Target, a STAS domain-containing protein from Rhodococcus: MTQDSPASLATLLADPVDTPFDLRVSDGIVHVSGDIDLVTAPRLENTVRGAVTASTTVRLDLSGVEFFSSAGVTALENVLRDLPGGIEAVIAPSPRVMRTLTILGLDRSVPVVADAAELAPR

Starting nanobody (VHH): QVQLVETGGGLVQPGGSLKLSCAASGSTSSIVERGWYRQAPGKQRELVATMLSSGYTHSEDSVKGRFTISRDNAKNTVYLQMNSLKPEDTAVYYCNAYANLGGYKDYWGQGTQVTVSS

Folding the sequences together gives this model.
Amino acid sequence: MTQDSPASLATLLADPVDTPFDLRVSDGIVHVSGDIDLVTAPRLENTVRGAVTASTTVRLDLSGVEFFSSAGVTALENVLRDLPGGIEAVIAPSPRVMRTLTILGLDRSVPVVADAAELAPR
Amino acid sequence: QVQLVETGGGLVQPGGSLKLSCAASGSTSSIVERGWYRQAPGKQRELVATMLSSGYTHSEDSVKGRFTISRDNAKNTVYLQMNSLKPEDTAVYYCNAYANLGGYKDYWGQGTQVTVSS
């Protein structure tokens, strides 16, 4: 019973079932899932910076994020400081994530909306 | 698990003050945010004040300037100082903890009644 249908080696080395942080870039949108904490914030910063460099501007979709810490706000502020205008908007459908972003003032640096439909079509 | 116990509710005249307490026990190191919510008869439960994991605090516009959330880390307790109370503040007040115990979950106390008599 063991190894018969091993998922690919990548699958076997994948994170546990309560899947941590993941980033996917598609059509100028960086889709984030999992937690944004002290451990994952540098990865968020690097990925978003890379996406902005590749596409000039991006949107950040936080619909898959369950917890977004102040380290994440700092990471996004670093990108915005170094690449002004590079993040066009942040989509935060979770009321808890939206609250954290607005309490910490990210909305003073970039539009933060609860629904992608609030944004113009790209 | 996280257990939360609210105390300090009661009957108060308009303009008066109350201080609510919420002691947390159990897996308290897993708590990343604390908050106070309230639910008036016939209304939905609403956020009143929150304390982020960094210690930054926020009070909602309806109570800003009148209610302040604070904490005593040694006691694993958060407080809600409620000043200049109005009849519309009458509600059951619930404390909340957001914690990661094999997933992020909200934990709630059983609530404490605050009644501001007109």
């Amino acid at each position: 019973m063991t190894q018969d249908s091993p998922a690919s080696l990548a699958t076997l080395l994948a994170d546990p079932v309560d899947t941590p942080f993941d980033l996917r870039v598609s059509d100028g949108i960086v889709h984030v899932s999992g937690d944004i904490d002290l451990v994952t914030a540098p990865r968020l910063e690097n990925t978003v910076r890379g996406a902005v460099t590749a596409s000039t501007t991006v949107r950040l979709d936080l619909s898959g994020v369950e917890f977004f810490s102040s380290a994440g706000v700092t990471a996004l502020e670093n990108v915005l400081r170094d690449l002004p205008g590079g993040i066009e908007a942040v989509i935060a459908p979770s009321p808890r994530v939206m609250r954290t972003l607005t309490i910490l003032g990210l909305d003073r640096s970039v539009p933060v909306v609860a629904d992608a439909a609030e944004l113009a079509p790209r | 698990q996280v257990q939360l116990v609210e105390t300090g509710g009661g009957l108060v005249q308009p303009g008066g003050s109350l201080k609510l307490s919420c002691a947390a026990s159990g897996s308290t190191s897993s708590i990343v945010e604390r908050g106070w919510y309230r639910q008036a008869p016939g209304k939905q439960r609403e956020l009143v004040a929150t304390m982020l994991s960094s210690g930054y605090t926020h009070s909602e516009d309806s109570v800003k300037g009148r209610f302040t959330i604070s904490r005593d880390n040694a006691k694993n307790t958060v407080y809600l100082q409620m000043n200049s109370l109005k009849p519309e503040d009458t509600a059951v007040y619930y404390c909340n903890a957001y914690a990661n115990l094999g997933g992020y979950k909200d934990y709630w106390g059983q609530g404490t009644q605050v009644t501001v008599s007109s």

The target site combines helix residues S70, R96, R99, T100, I103 and L104 with loop residues P16, V17, D18, D35, E66, F67 and S69. Numbering is sequential along each chain rather than by an antibody scheme. All structures and effects on binding are computed, not measured. Each variant is built on and compared with the incumbent, the best design so far, and every substitution is in the binder.

Problem: How does L52G+Y56I, in CDR2, compare with the starting design?

Solution: It is a much poorer predicted binder. Originally, binder L52 rests on target L104, and Y56 covers target I103 and L104. The variant has no reliable pose. Removing one side chain and shrinking the other probably leaves this hydrophobic patch poorly covered.

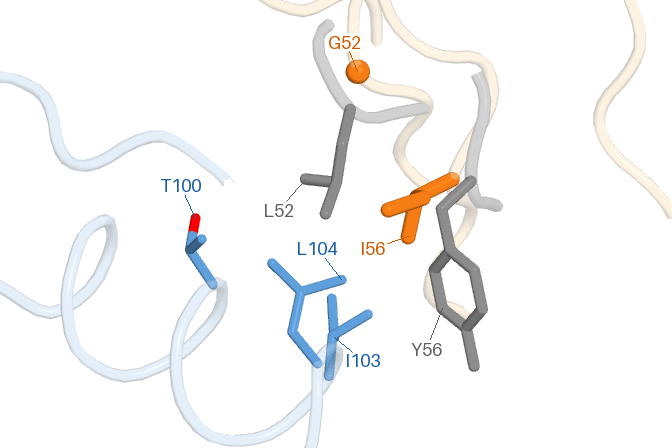
L52G+Y56I on the earlier pose, with old side chains gray, new ones orange, and target T100, I103 and L104 blue. Dashes in these pictures mark polar contacts in a single prediction; the text goes by what most predictions agree on, which may be fewer bonds.

Problem: What follows from E33G+Y56L, in CDR1 and CDR2?

Solution: Predicted affinity decreases sharply. Binder E33 lies against target F67 and forms a salt bridge with target R96, and glycine can do neither. That is a plausible cause, but with Y56 also replaced and no dependable pose, the two effects cannot be separated.

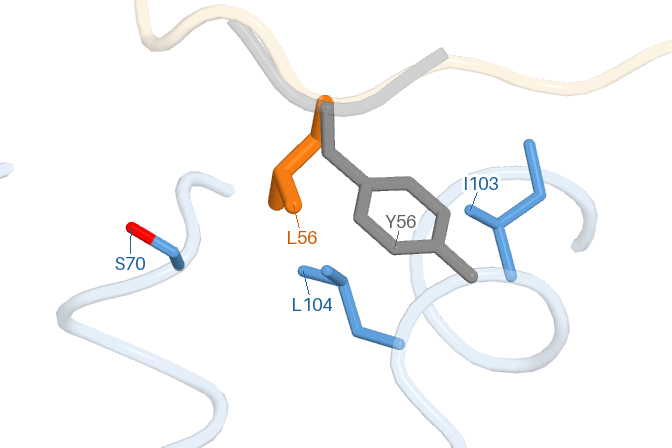
Y56L on the earlier pose, beside target S70, I103 and L104.

Problem: How does the nanobody fare with L52S+Y98R, in CDR2 and CDR3?

Solution: The predicted loss is large. Binder Y98 leans on target R96 and hydrogen-bonds to the backbone of target E66. Arginine would bring like charges together, while serine offers target L104 little hydrophobic surface. Either could explain why no convincing pose emerges.

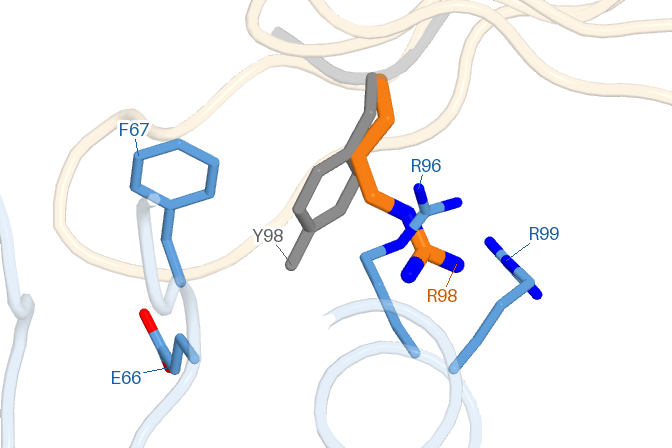
Y98R on the earlier pose, with target E66, F67, R96 and R99.

Problem: What does T28V+Y56V+Y98F, with a substitution in each CDR, do?

Solution: It gives a predicted gain and becomes the incumbent. Binder F98 stays against target R96 but gives up the hydrogen bond to E66. V56 reaches only target L104, while binder L52 now also meets target I103, so the patch stays covered. Position 28 makes no lasting contact before or after. The rearranged packing may help, but no single substitution can be credited.

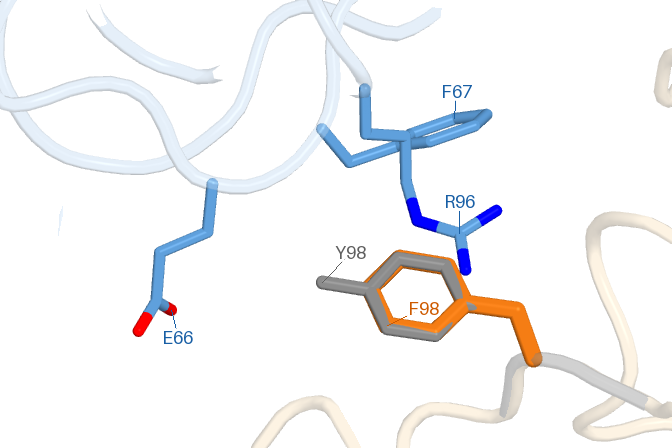
Y98F near target E66, F67 and R96, with the old binder overlaid on the new pose.

Problem: Where does V32A+Y104W, in CDR1 and CDR3, leave the design?

Solution: Predicted affinity increases, and both substitutions are carried forward. Binder A32 touches target F67, as valine did. W104 keeps tyrosine's hydrogen bond to target D35 and its packing against D35, E66 and F67. Unchanged partners do not explain the gain, although the broader indole ring may fit this surface more fully.

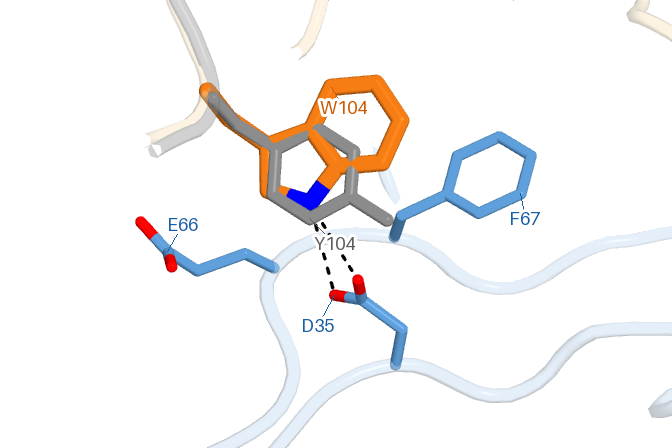
Y104W with target D35, E66 and F67.

Problem: What happens with E33N+S53K, in CDR1 and CDR2?

Solution: This is a far poorer predicted binder, with no trustworthy pose. Asparagine lacks the charge that pairs binder E33 with target R96. Lysine adds length and positive charge where S53 only grazes target F67 and S69. The broken salt bridge is a likely contributor, though lysine may also fit badly.

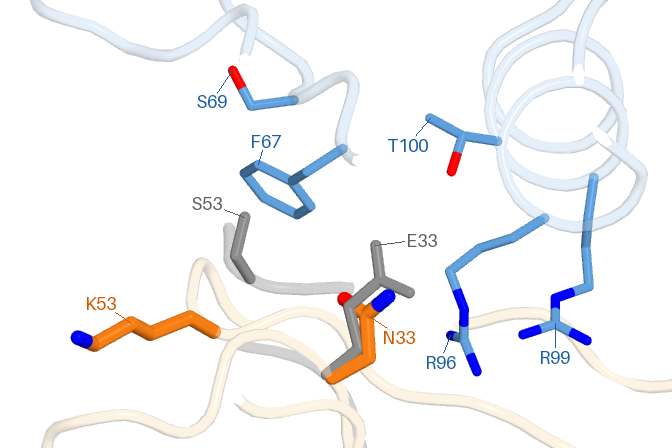
E33N+S53K on the earlier pose, among target F67, S69, R96, R99 and T100.

Problem: How does the CDR2 pair S53N+V56R perform?

Solution: A large predicted loss results. Binder V56 sits on target L104, and arginine would put a long, charged side chain at that hydrophobic patch. Asparagine also enlarges position 53 beside target F67 and S69. Without a credible pose, either explanation remains an inference.

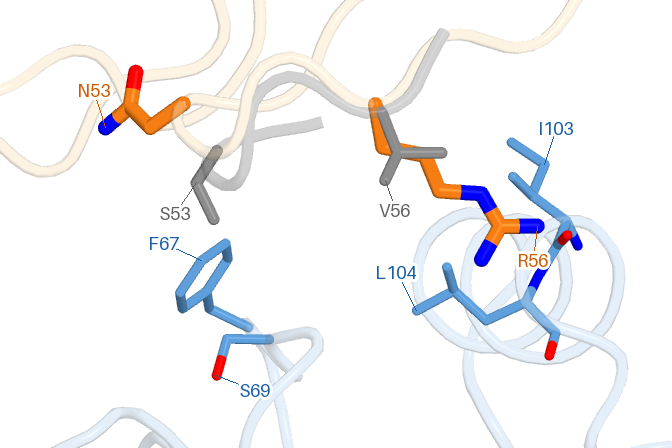
S53N+V56R on the earlier pose, near target F67, S69, I103 and L104.

Problem: What is the effect of A32G+F98Y, in CDR1 and CDR3?

Solution: Predicted affinity is essentially unchanged, so the incumbent stays. Binder Y98 regains the hydrogen bond to the target E66 backbone and still lies against R96, while G32 only brushes target F67. These effects may cancel, or both may be small. Either aromatic ring appears acceptable at 98.

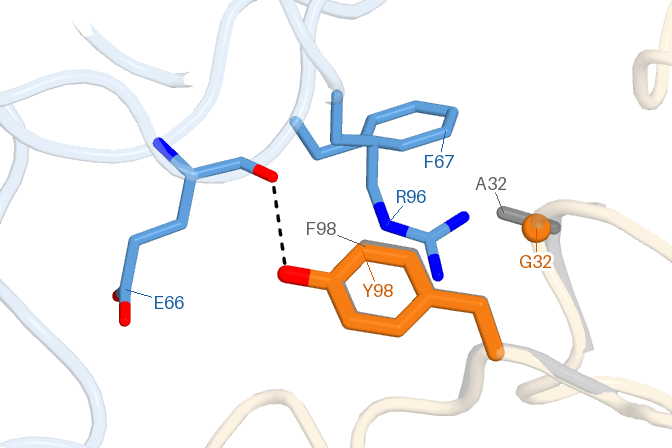
F98Y+A32G near target E66, F67 and R96, with the old binder overlaid on the new pose.

Problem: How does E33D+F98I, in the same two loops, compare?

Solution: Predicted affinity falls steeply, and the pose becomes uncertain. Both original binder residues contact target R96. Aspartate keeps the charge of E33 but has less reach, and isoleucine replaces the flat face of F98 with a branched one. Retaining charge and hydrophobicity is apparently not enough, so geometry probably matters here.

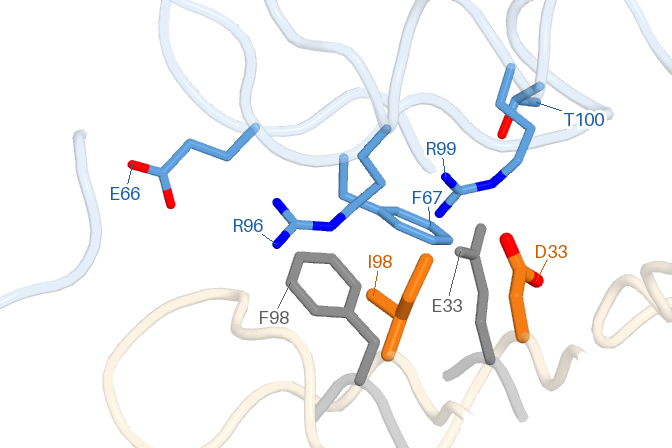
E33D+F98I with target E66, F67, R96, R99 and T100.

Problem: What comes of S53E+V56T, both in CDR2?

Solution: The variant is a better predicted binder and replaces the incumbent. Binder E53 settles against target F67, which serine only skimmed, presumably using its methylene groups. T56, similar in shape to valine, stays on target L104. Over in CDR3, the backbone of binder G103 gains a hydrogen bond to target D18. These added contacts may account for the gain, which belongs to the pair.

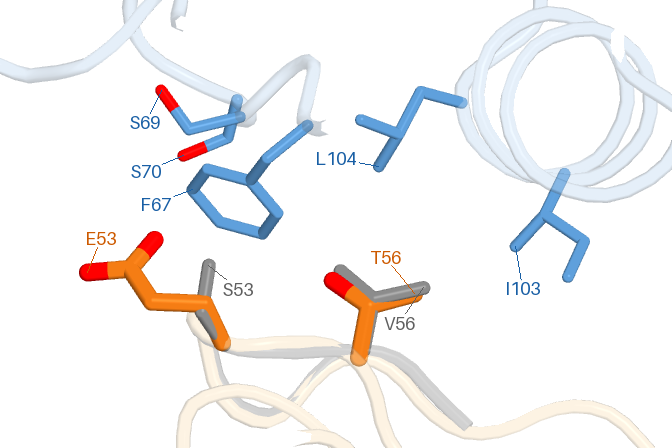
S53E+V56T near target F67, S69, S70, I103 and L104, with the old binder overlaid on the new pose.

Problem: What does L52I+T57I+W104L, spanning CDR2 and CDR3, do?

Solution: It brings a heavy predicted loss and no reliable pose. Leucine cannot reproduce the hydrogen bond from binder W104 to target D35, or its broad face against E66 and F67. Isoleucine also reshapes binder position 52 on target I103 and L104, and enlarges position 57, which scarcely meets I103. Losing the indole seems the most drastic change, but it is not isolated.

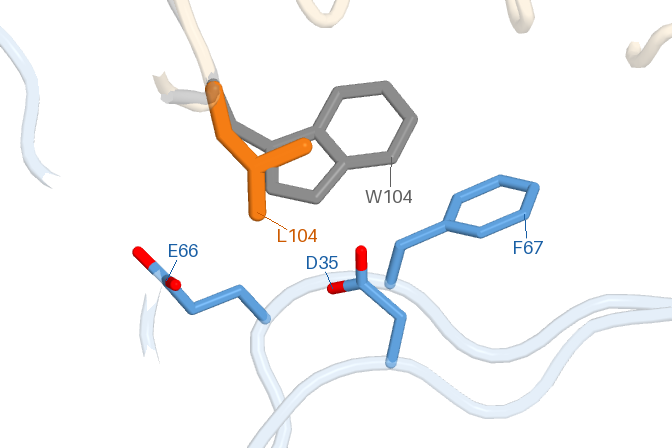
W104L on the earlier pose, with target D35, E66 and F67.

Problem: How does S54T+F98S, again in CDR2 and CDR3, fare?

Solution: Predicted binding is much weaker, and no pose is well supported. Threonine adds only a methyl group where binder S54 lightly touches target S70. Serine at 98 removes the whole ring from against target R96, making it the likelier cause.

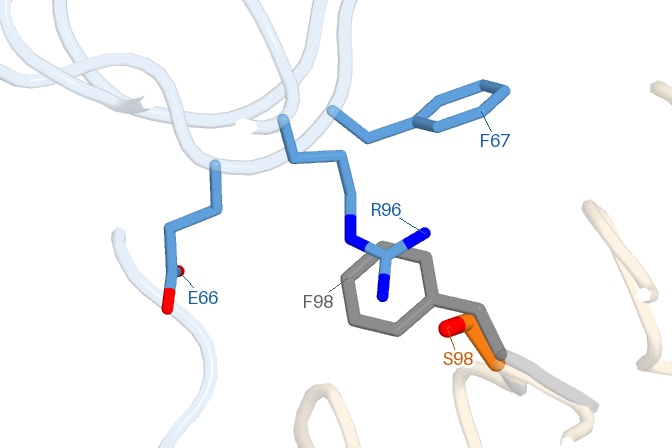
F98S on the earlier pose, beside target E66, F67 and R96.

Problem: What results from S54R+N100S, in CDR2 and CDR3?

Solution: This variant is a poorer predicted binder. Binder S100 keeps the hydrogen bond that asparagine makes to target D18. R54 still only grazes target S70, and now L38 as well. The contacts give no clear reason for the loss, though arginine adds bulk and charge without finding a firm partner.

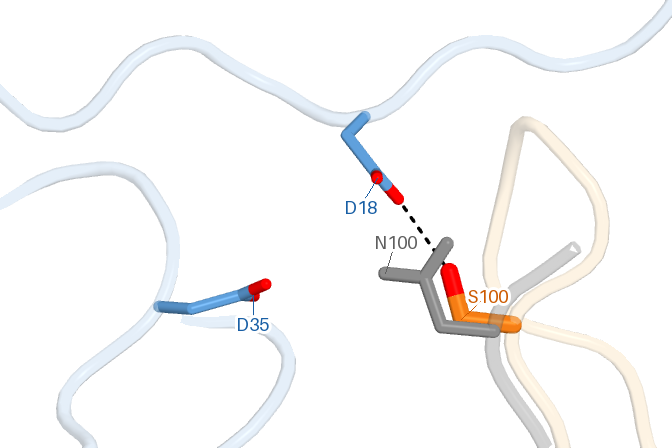
N100S with target D18 and D35.

Problem: What happens with T57H+D106S, in those same loops?

Solution: Predicted affinity drops greatly. Binder D106 forms a salt bridge with target R96, alongside E33, and neutral serine cannot replace it. Histidine adds a ring where T57 hardly reaches target I103. The pose is unresolved, but the missing charge is a reasonable suspect.

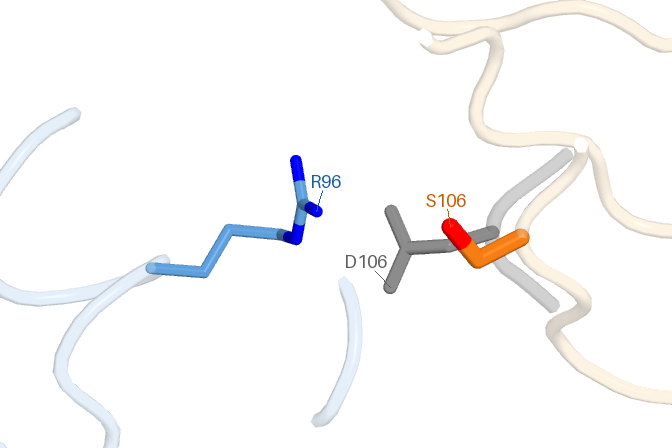
D106S on the earlier pose, next to target R96.

Problem: How does the CDR3 pair G103Y+D106K compare?

Solution: It is a far poorer predicted binder and lacks a dependable pose. Lysine would turn the attraction between binder D106 and target R96 into repulsion. Tyrosine may also distort the loop where the backbone of binder G103 hydrogen-bonds to target D18.

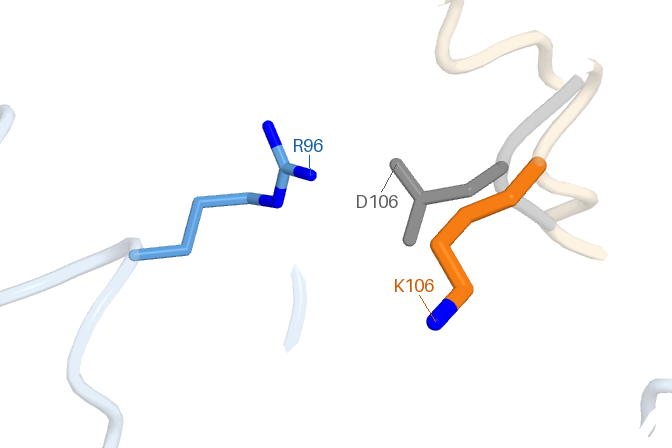
D106K on the earlier pose, next to target R96.

Problem: What is the effect of F98L+W104Y, both in CDR3?

Solution: The predicted loss is large. Binder L98 still meets target R96 and adds F67. However, Y104 loses the hydrogen bond to target D35 and the contact with E66, retaining only its packing on D35 and F67. Binder E53 also loses its packing on F67. Tyrosine makes both of the lost position-104 contacts in the starting design, so the trouble may lie in its new surroundings, including leucine at 98.

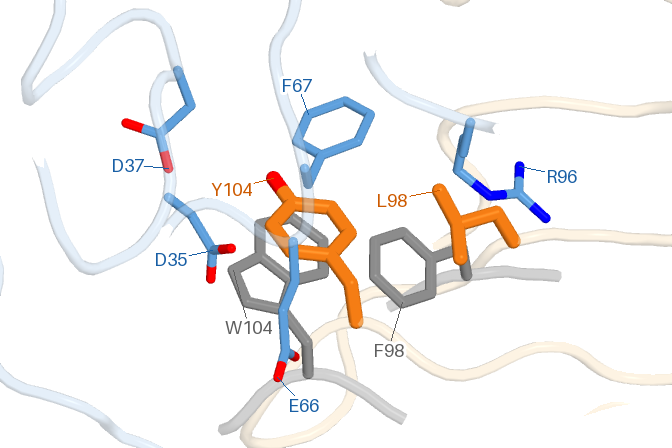
F98L+W104Y with target D35, D37, E66, F67 and R96.

The best design overall carries T28V+V32A+S53E+Y56T+Y98F+Y104W. It is a far better predicted binder than the start, and its interface is modelled with confidence.

Final sequence: QVQLVETGGGLVQPGGSLKLSCAASGSVSSIAERGWYRQAPGKQRELVATMLESGTTHSEDSVKGRFTISRDNAKNTVYLQMNSLKPEDTAVYYCNAFANLGGWKDYWGQGTQVTVSS

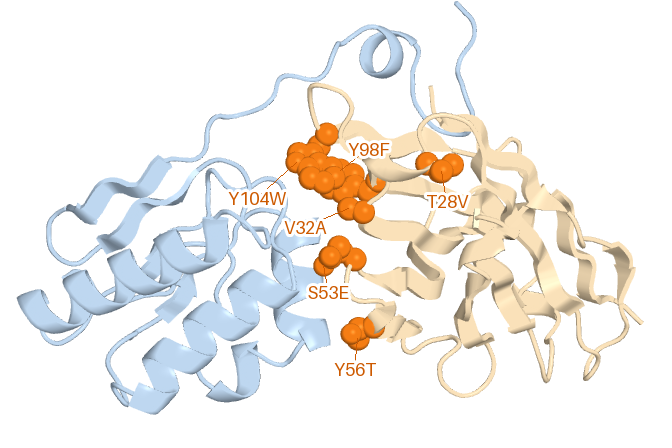
The final complex, with the target pale blue, the binder pale orange, and side chains that differ from the start as orange spheres.

The predictions favor a binder that surrounds target R96 with glutamate at 33, aspartate at 106 and an aromatic ring at 98, either phenylalanine or tyrosine. Around target F67, they favor binder A32, E33 and E53, together with a tryptophan at 104 that also hydrogen-bonds to target D35.

The hydrophobic patch at target I103 and L104 is best served by leucine at binder 52, with a compact threonine or valine at 56. Binder H58 on target I103 and framework L47 on target R99 also contribute contacts, though neither is varied. Target D18 takes hydrogen bonds from binder N100 and the backbones of G102 and G103.

The predictions argue against shortening, neutralizing or reversing the acids facing R96, dropping the ring at 98 or 104, and replacing L52. Every variant that adds lysine or arginine also shows a predicted loss. Because substitutions always come in combination, these preferences are inferences, firmest where several variants agree.